The target is a CHY-type domain-containing protein.

Target sequence: MRPHVHGRTVDDETRCVHYATAVDIIAIRFACCDRYYPCHACHEEAEPHPVVLRPRAEWDAPGILCGACGTELSVTAYRASESCPACSADFNPRCRLHWDRYFEQ

Starting minibinder sequence: GLLNAPGFSELERAIYEQIFRQMLRALRRAIRRGASPAELRRAVRALMNEYAPALEELPGLPEEQARLVMSGFRRIAAARSEAAVDRVERRLLN

Here is the predicted structure of the unmutated complex.
């Protein structure tokens, strides 16, 4: 059973109103609330609390959802991957620009 | 590879190399499926539309580096056989 994805999703592969290209297929489990959102903007719109970056100590716990197949990945595994290790769906390479919005560096 | 040229940050190199790998993989799959010339043209257009906007969305590259990246996109867009994809892959990523 895959986790529920919050925010303004536009399909079942976690694309949202902010990011809907073919490779926008992940959701992030936010450390502040443990809810999955497709992006920072979806979280900001929905939650009154400030974002908390995922602490390095938690990078081996589930933190990323692959929307193509429903597999949960650790932050460590996600950051090491260009595509989903379970289903081979390509991840958006441009997400690297936004890792500082999600993960403690 | 193309992106080993001076002037690319580690982050820029990582992003554009992944873009090129993903584009080449998709194009190779279409060729292996026996796509017609018209289907290949549509696939190339879709890939360019999906990935080429990275030049506008990522932090701006200096003109020389932007030309190198665009050259990479054009080489991928011109490949029509597995042998051509293999040659482009070697040029861009090795």
């Amino acid at each position: 059973m895959r986790p529920h994805v919050h925010g303004r999703t536009v399909d079942d592969e976690t694309r949202c109103v902010h990011y809907a290209t073919a490779v926008d297929i992940i959701a992030i489990r936010f450390a502040c609330c443990d809810r999955y959102y497709p992006c920072h903007a979806c979280h900001e719109e929905a939650e009154p609390h400030p974002v908390v970056l995922r602490p390095r100590a938690e990078w081996d716990a589930p933190g990323i959802l692959c929307g193509a197949c429903g597999t949960e990945l650790s932050v460590t595994a996600y950051r090491a991957s260009e595509s989903c290790p379970a289903c081979s769906a390509d991840f958006n390479p441009r997400c690297r620009l936004h890792w500082d919005r999600y993960f403690e560096q | 590879g193309l992106l080993n040229a001076p002037g690319f940050s580690e982050l820029e190199r990582a992003i554009y190399e992944q873009i090129f790998r993903q584009m080449l993989r998709a194009l190779r799959r279409a060729i292996r499926r026996g796509a017609s010339p018209a289907e290949l043209r549509r696939a190339v257009r879709a890939l360019m539309n999906e990935y080429a906007p990275a030049l506008e969305e990522l932090p701006g590259l200096p003109e020389e580096q932007a030309r190198l990246v665009m050259s990479g996109f054009r080489r991928i867009a011109a490949a029509r056989s597995e042998a051509a994809v293999d040659r482009v892959e070697r040029r861009l990523l090795n």

All structures and binding outcomes here are computed predictions, and none has been measured in an assay.

The first candidate is Q18E, in the binder's helix 1. Q18 lies against target E82 and P93 and hydrogen-bonds to R96 and the backbone of F91. In the prediction, the variant seems to bind less strongly than the starting design, which remains the working design. No reliable binding pose emerges. Glutamate keeps the shape of glutamine, but it probably cannot replace the amide as a hydrogen-bond donor, and it brings a negative charge close to target E82.

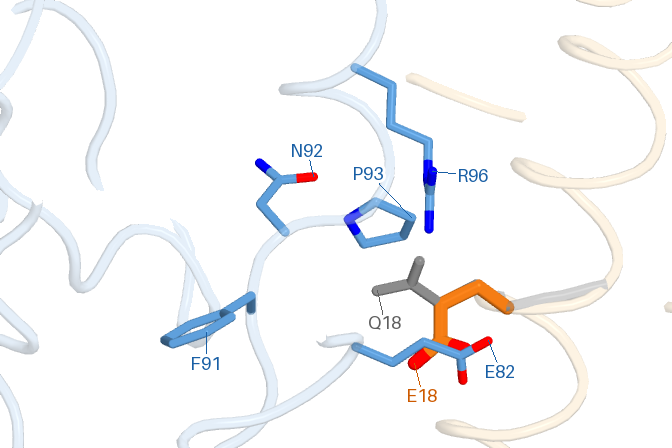
Q18E laid onto the earlier design's pose near target E82, F91, P93 and R96, with the old side chain gray, the new one orange and target residues blue. The close-ups each come from a single predicted structure, whose polar contacts are dashed; the discussion ignores those that don't recur across predictions.

E57N changes a helix 2 glutamate that forms a salt bridge with target R94. The mutation yields a binder predicted to be about equivalent to the working design, and it is not carried forward. The shorter, neutral asparagine only grazes target R94 and L97, which suggests that the salt bridge adds little in this version of the binder.

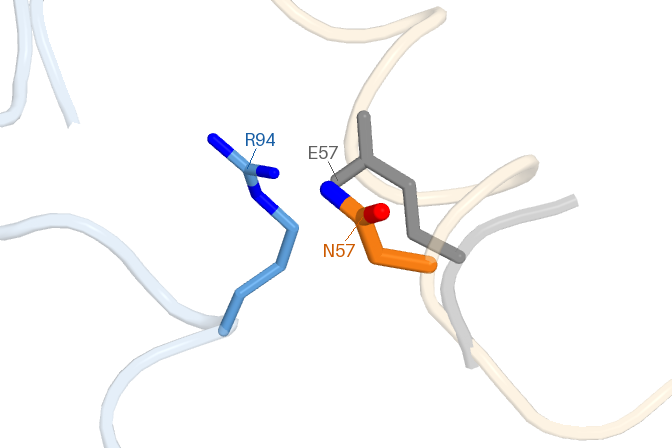
E57N shown with target R94.

R21Y replaces the helix 1 arginine that pairs with target E82. Evaluated for its effect on predicted binding, the mutation is unfavorable. The variant cannot be placed on the target with confidence. The likely cost is the salt bridge, since tyrosine has no positive charge to offer the carboxylate.

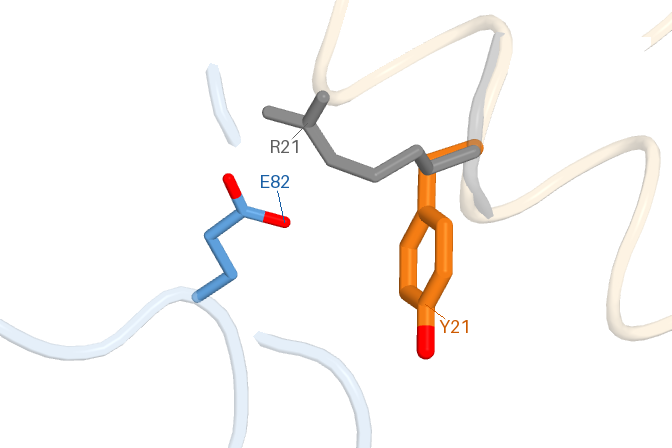
R21Y laid onto the earlier design's pose, beside target E82.

Q18M puts methionine in place of the glutamine that hydrogen-bonds to target F91 and R96. Predicted affinity stands below that of the working design, and the pose is uncertain. Methionine is flexible and similar in length, so the result suggests that filling this space does not make up for losing the amide.

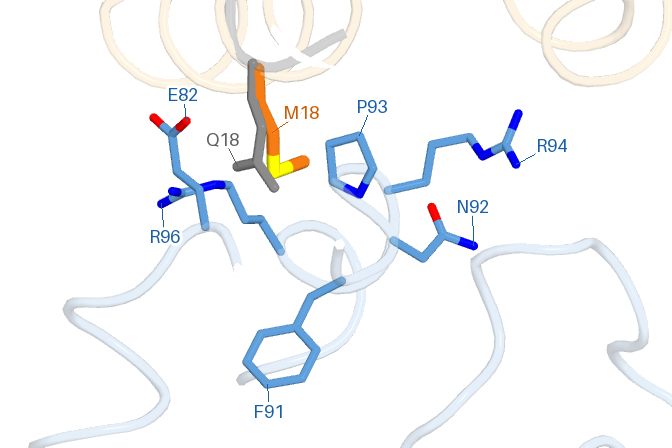
Q18M overlaid on the earlier pose, with target E82, F91, P93 and R96.

Q18L sets a branched hydrophobic side chain at the same site, where the glutamine rests against target E82 and P93. Modelled recognition of the target is poorer than with the working design. No dependable pose is found. Leucine could in principle suit a proline ring, but it would leave the neighboring polar groups without their hydrogen-bond partner.

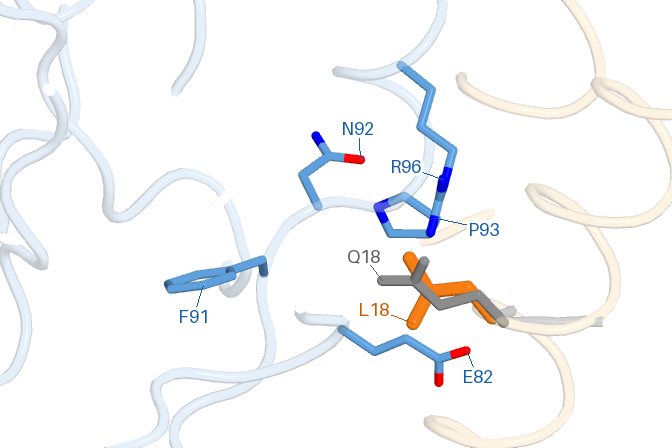
Q18L overlaid on the earlier pose, among target E82, F91, P93 and R96.

Q18R exchanges that glutamine, with its bonds to target R96 and the F91 backbone, for a longer, positively charged residue. Computationally, this binder compares unfavorably with the working design, so Q18 stays. The variant's placement is unresolved. Arginine can donate hydrogen bonds, but it probably overshoots the F91 backbone and puts like charge beside target R96.

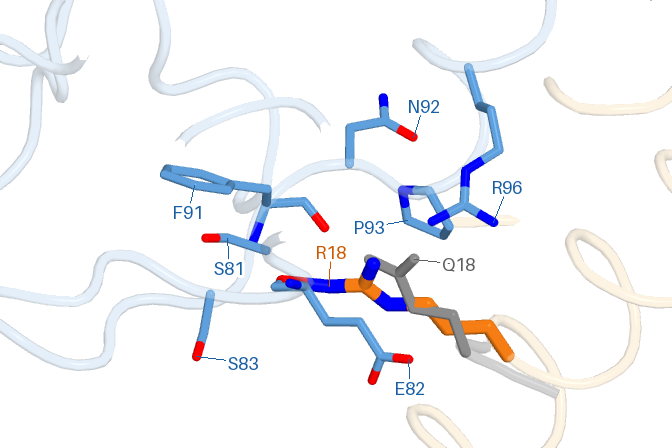
Q18R with target residues including E82, S83, F91 and R96.

I19V trims a carbon from the helix 1 isoleucine that rests on target P93. The variant appears to bind less strongly than the working design in the prediction. There is no trustworthy pose to inspect, but valine may be too short to maintain the hydrophobic contact with the proline ring.

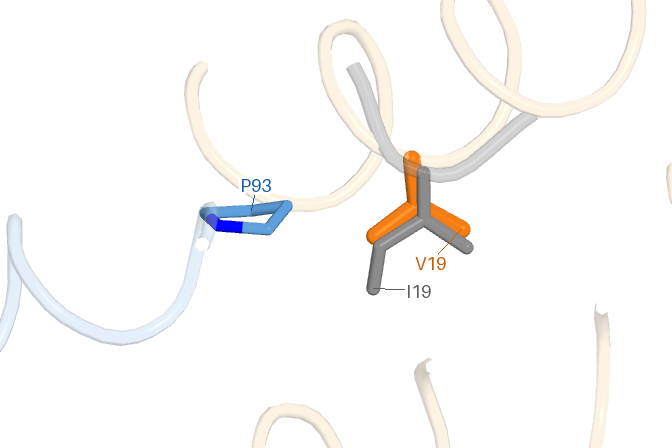
I19V beside target P93.

I15V makes the same substitution one helical turn earlier, where the isoleucine lies against target R96 and L97. It yields a far tighter predicted binder and becomes the working design. V15 touches the same target residues, while binder E57, on the other helix, gains a contact with target H98. The local contacts do not explain so large a gain. The smaller side chain may let the whole binder seat itself better.

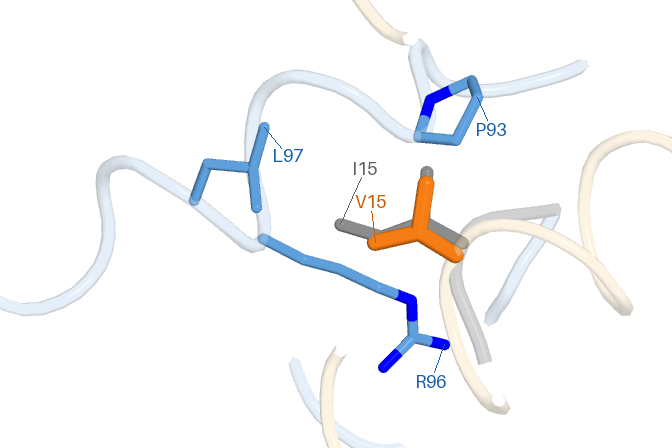
I15V with target P93, R96 and L97.

E57Q is made on this new background, in which E57 forms a salt bridge with target R94, lies against L97 and H98, and hydrogen-bonds to H98. The call on predicted binding is strongly unfavorable. The variant has no well-defined pose. Glutamine keeps the length and drops the charge, which points to the carboxylate as important. E57N also removes the charge and is neutral in the starting design, so the glutamate may matter mainly once it engages target H98 as well.

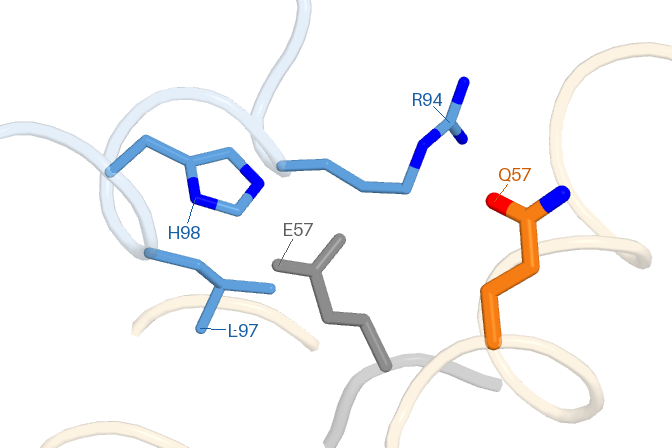
E57Q with target R94, L97 and H98.

A14I enlarges a helix 1 alanine that sits against target R96. Computed affinity falls far below that of the working design, and no convincing complex is predicted. A bulky, beta-branched residue here plausibly crowds target R96, an arginine that binder V15 and Q18 also contact.

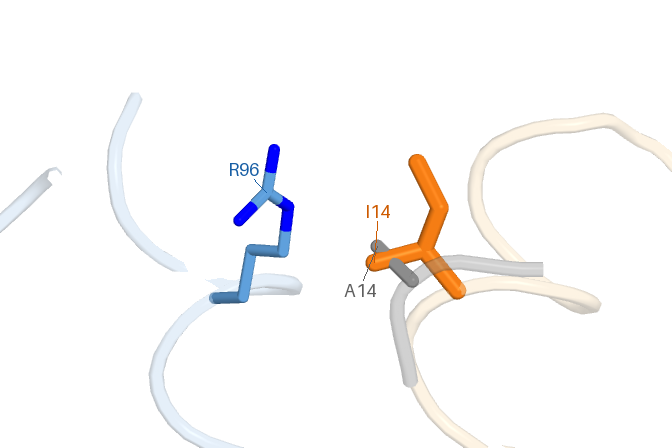
A14I beside target R96.

E50R reverses the charge of a helix 2 residue that, in the working design, only brushes the target loop at T21, A22 and V23. Predicted recognition of the target is much poorer, with no reliable pose. The light contacts of the glutamate do not account for a loss this large. Arginine may be too long for the space, or badly matched to backbone NH groups in the loop.

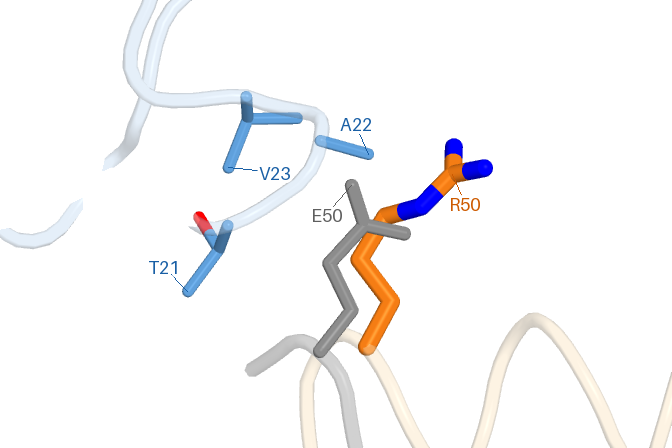
E50R with target T21, A22 and V23.

Y51I replaces a helix 2 tyrosine that leans on target P93. Computationally, the variant binds far less well than the working design. Its position on the target is uncertain. Aromatic rings make good partners for proline, and the shorter isoleucine probably supplies neither the reach nor the flat face.

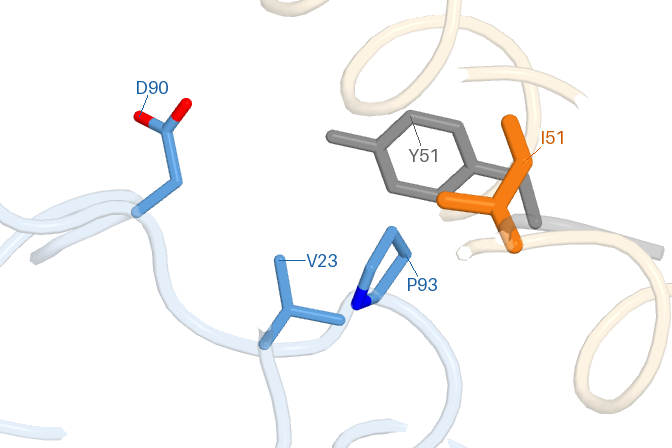
Y51I with target V23, D90 and P93.

Q18R is now applied to the binder carrying V15, where Q18 still touches target E82 and P93 and hydrogen-bonds to F91 and R96. The variant is predicted to bind much less strongly than the working design. It again lacks a credible pose. Arginine loses on both backgrounds, and every result at this position fits a need for a neutral amide that can both donate and accept hydrogen bonds.

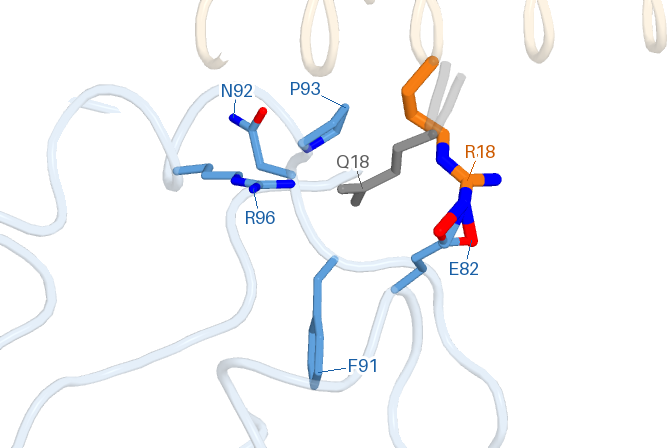
Q18R with target E82, F91, N92, P93 and R96.

E50D shortens the glutamate that skims target T21, A22 and V23, leaving its charge unchanged. The mutation yields a tighter predicted binder, and the working design becomes I15V+E50D. D50 settles against target T21 and A22 and hydrogen-bonds to the A22 backbone. The shorter side chain seems to hold its carboxylate at a better distance from the loop. A preference for a compact acceptor would also explain the result with arginine.

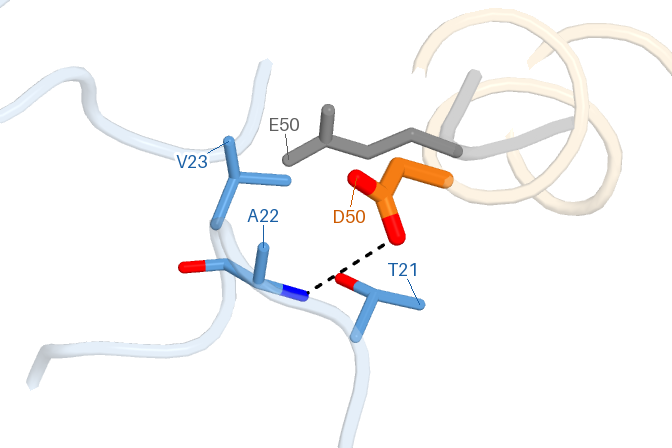
E50D with target T21, A22 and V23.

A54I adds bulk to a helix 2 alanine in contact with target R94. Its effect on modelled binding is strongly unfavorable. I54 reaches target P93 as well as R94, and binder Q22 also picks up P93. However, binder Y51 loses its contact with target V23, binder P53 with target R94, and binder E57 with target H98. The isoleucine probably acts as a wedge, gaining local contact while lifting its neighbors on helix 2 away.

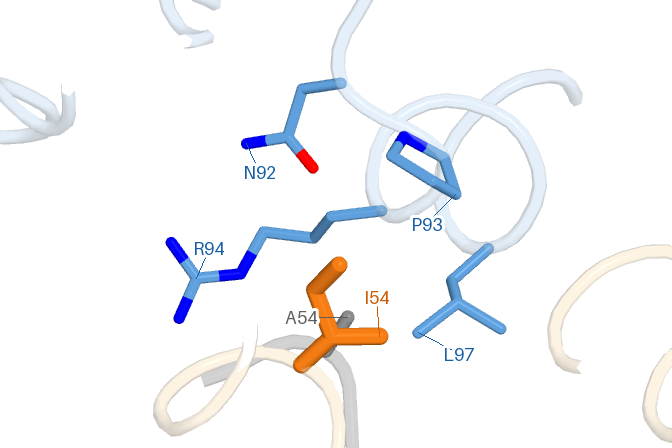
A54I with target N92, P93, R94 and L97.

V15Y introduces an aromatic ring at the helix 1 valine, which at this stage rests on target R96. Predicted affinity stands far below that of the working design. Y15 lies against target P93, R94 and L97 instead. Binder A14 loses target R96, and binder Q18 and Q22 lose their hydrogen bonds to the backbone of target F91 and E82, respectively. The ring appears to push helix 1 out of position, consistent with valine also outranking the larger isoleucine here.

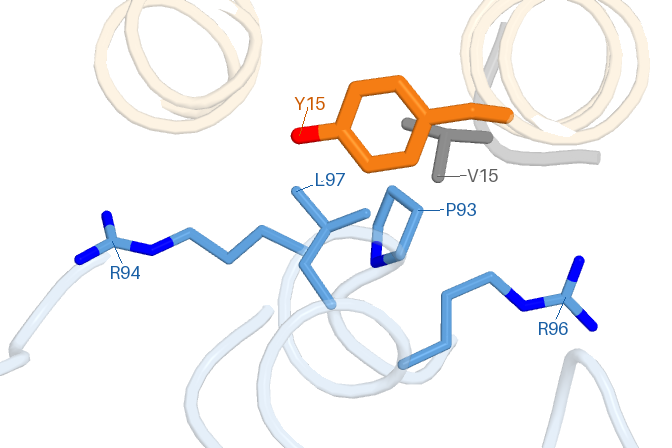
V15Y with target P93, R94, R96 and L97.

L47R changes a helix 2 leucine that has no consistent contact with the target. Predicted recognition is better in this variant, and the working design becomes I15V+E50D+L47R. R47 forms a salt bridge with target D90, while binder Y51 gives up its contact with target V23. The long arginine reaches an acidic group that leucine cannot use, and that gain apparently outweighs the lost packing.

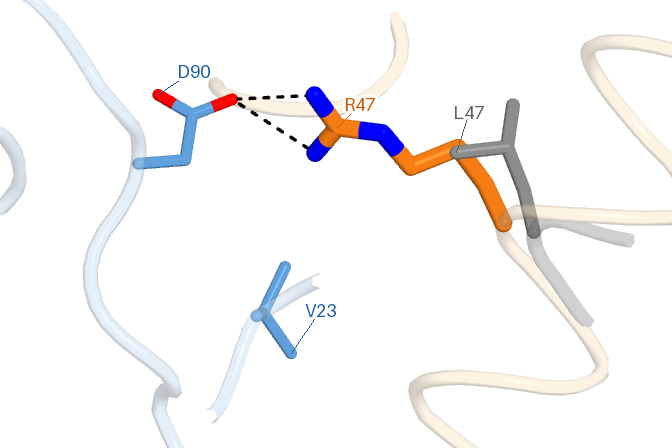
L47R with target V23 and D90.

A54W places tryptophan where the alanine meets target R94. Computationally, this binder compares very unfavorably with the working design. W54 hydrogen-bonds to target N92 and spreads over P93, R94 and L97, and binder Q22 gains target P93. Meanwhile binder D50, P53 and E57 lose their packing against target A22, R94 and L97, respectively. As with isoleucine, the new side chain seems to make its contacts at the expense of the fit along helix 2.

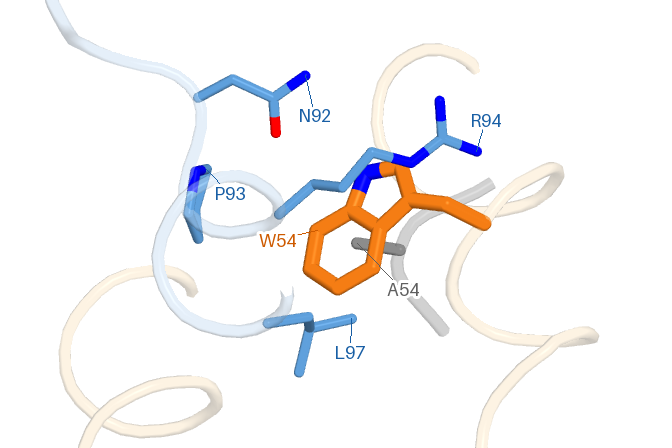
A54W with target N92, P93, R94 and L97.

A38E adds a negative charge early in helix 2, where the alanine makes no lasting contact with the target. In the prediction, the variant seems to bind about as strongly as the working design, and the mutation is not kept. E38 finds no regular partner either, presumably because it lies too far from the interface.

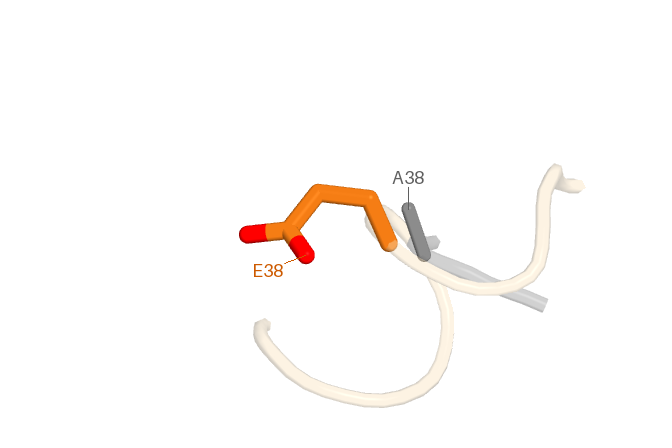
A38E, with no target residue close enough to be drawn.

The best design overall is I15V+E50D+L47R. It is predicted to bind far better than the starting design, and its interface is modelled with confidence.

Final sequence: GLLNAPGFSELERAVYEQIFRQMLRALRRAIRRGASPAELRRAVRARMNDYAPALEELPGLPEEQARLVMSGFRRIAAARSEAAVDRVERRLLN

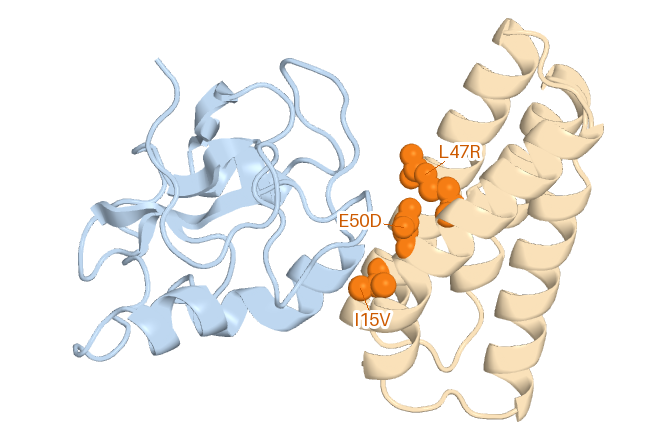
The whole final complex, with the target pale blue, the binder pale orange and the side chains that differ from the start as orange spheres.

The predictions favor a binder that lays two helices closely over the target stretch from D90 to H98. Target P93 is the hydrophobic center, met by binder I19 and Y51, and it appears to want the reach of isoleucine and the ring of tyrosine. Next to it, binder position 18 favors glutamine, whose amide links the target's F91 backbone and R96. The acidic, basic and hydrophobic replacements tried there all lower predicted binding. Binder Q22 adds hydrogen bonds to the target backbone, and binder L11 and L58 cover target L97, though no candidate tests these positions.

Around that center, the predictions favor complementary charge at a suitable length. Binder R21 pairs with target E82, and binder R47 joins the untested R25 at target D90. Binder position 57 favors glutamate for target R94 and H98, at least once V15 is present. Binder position 50 favors the short aspartate, which accepts a hydrogen bond from the backbone of target A22. Removing the charge at 21 or 57, or reversing it at 50, is best avoided.

Where the helices pass over target R94, R96 and L97, the predictions favor small side chains: alanine at binder positions 14 and 54, and valine at 15. Bulk is the thing to avoid at these sites, because even a residue that gains contacts of its own can cost its neighbors theirs and sharply lower predicted binding.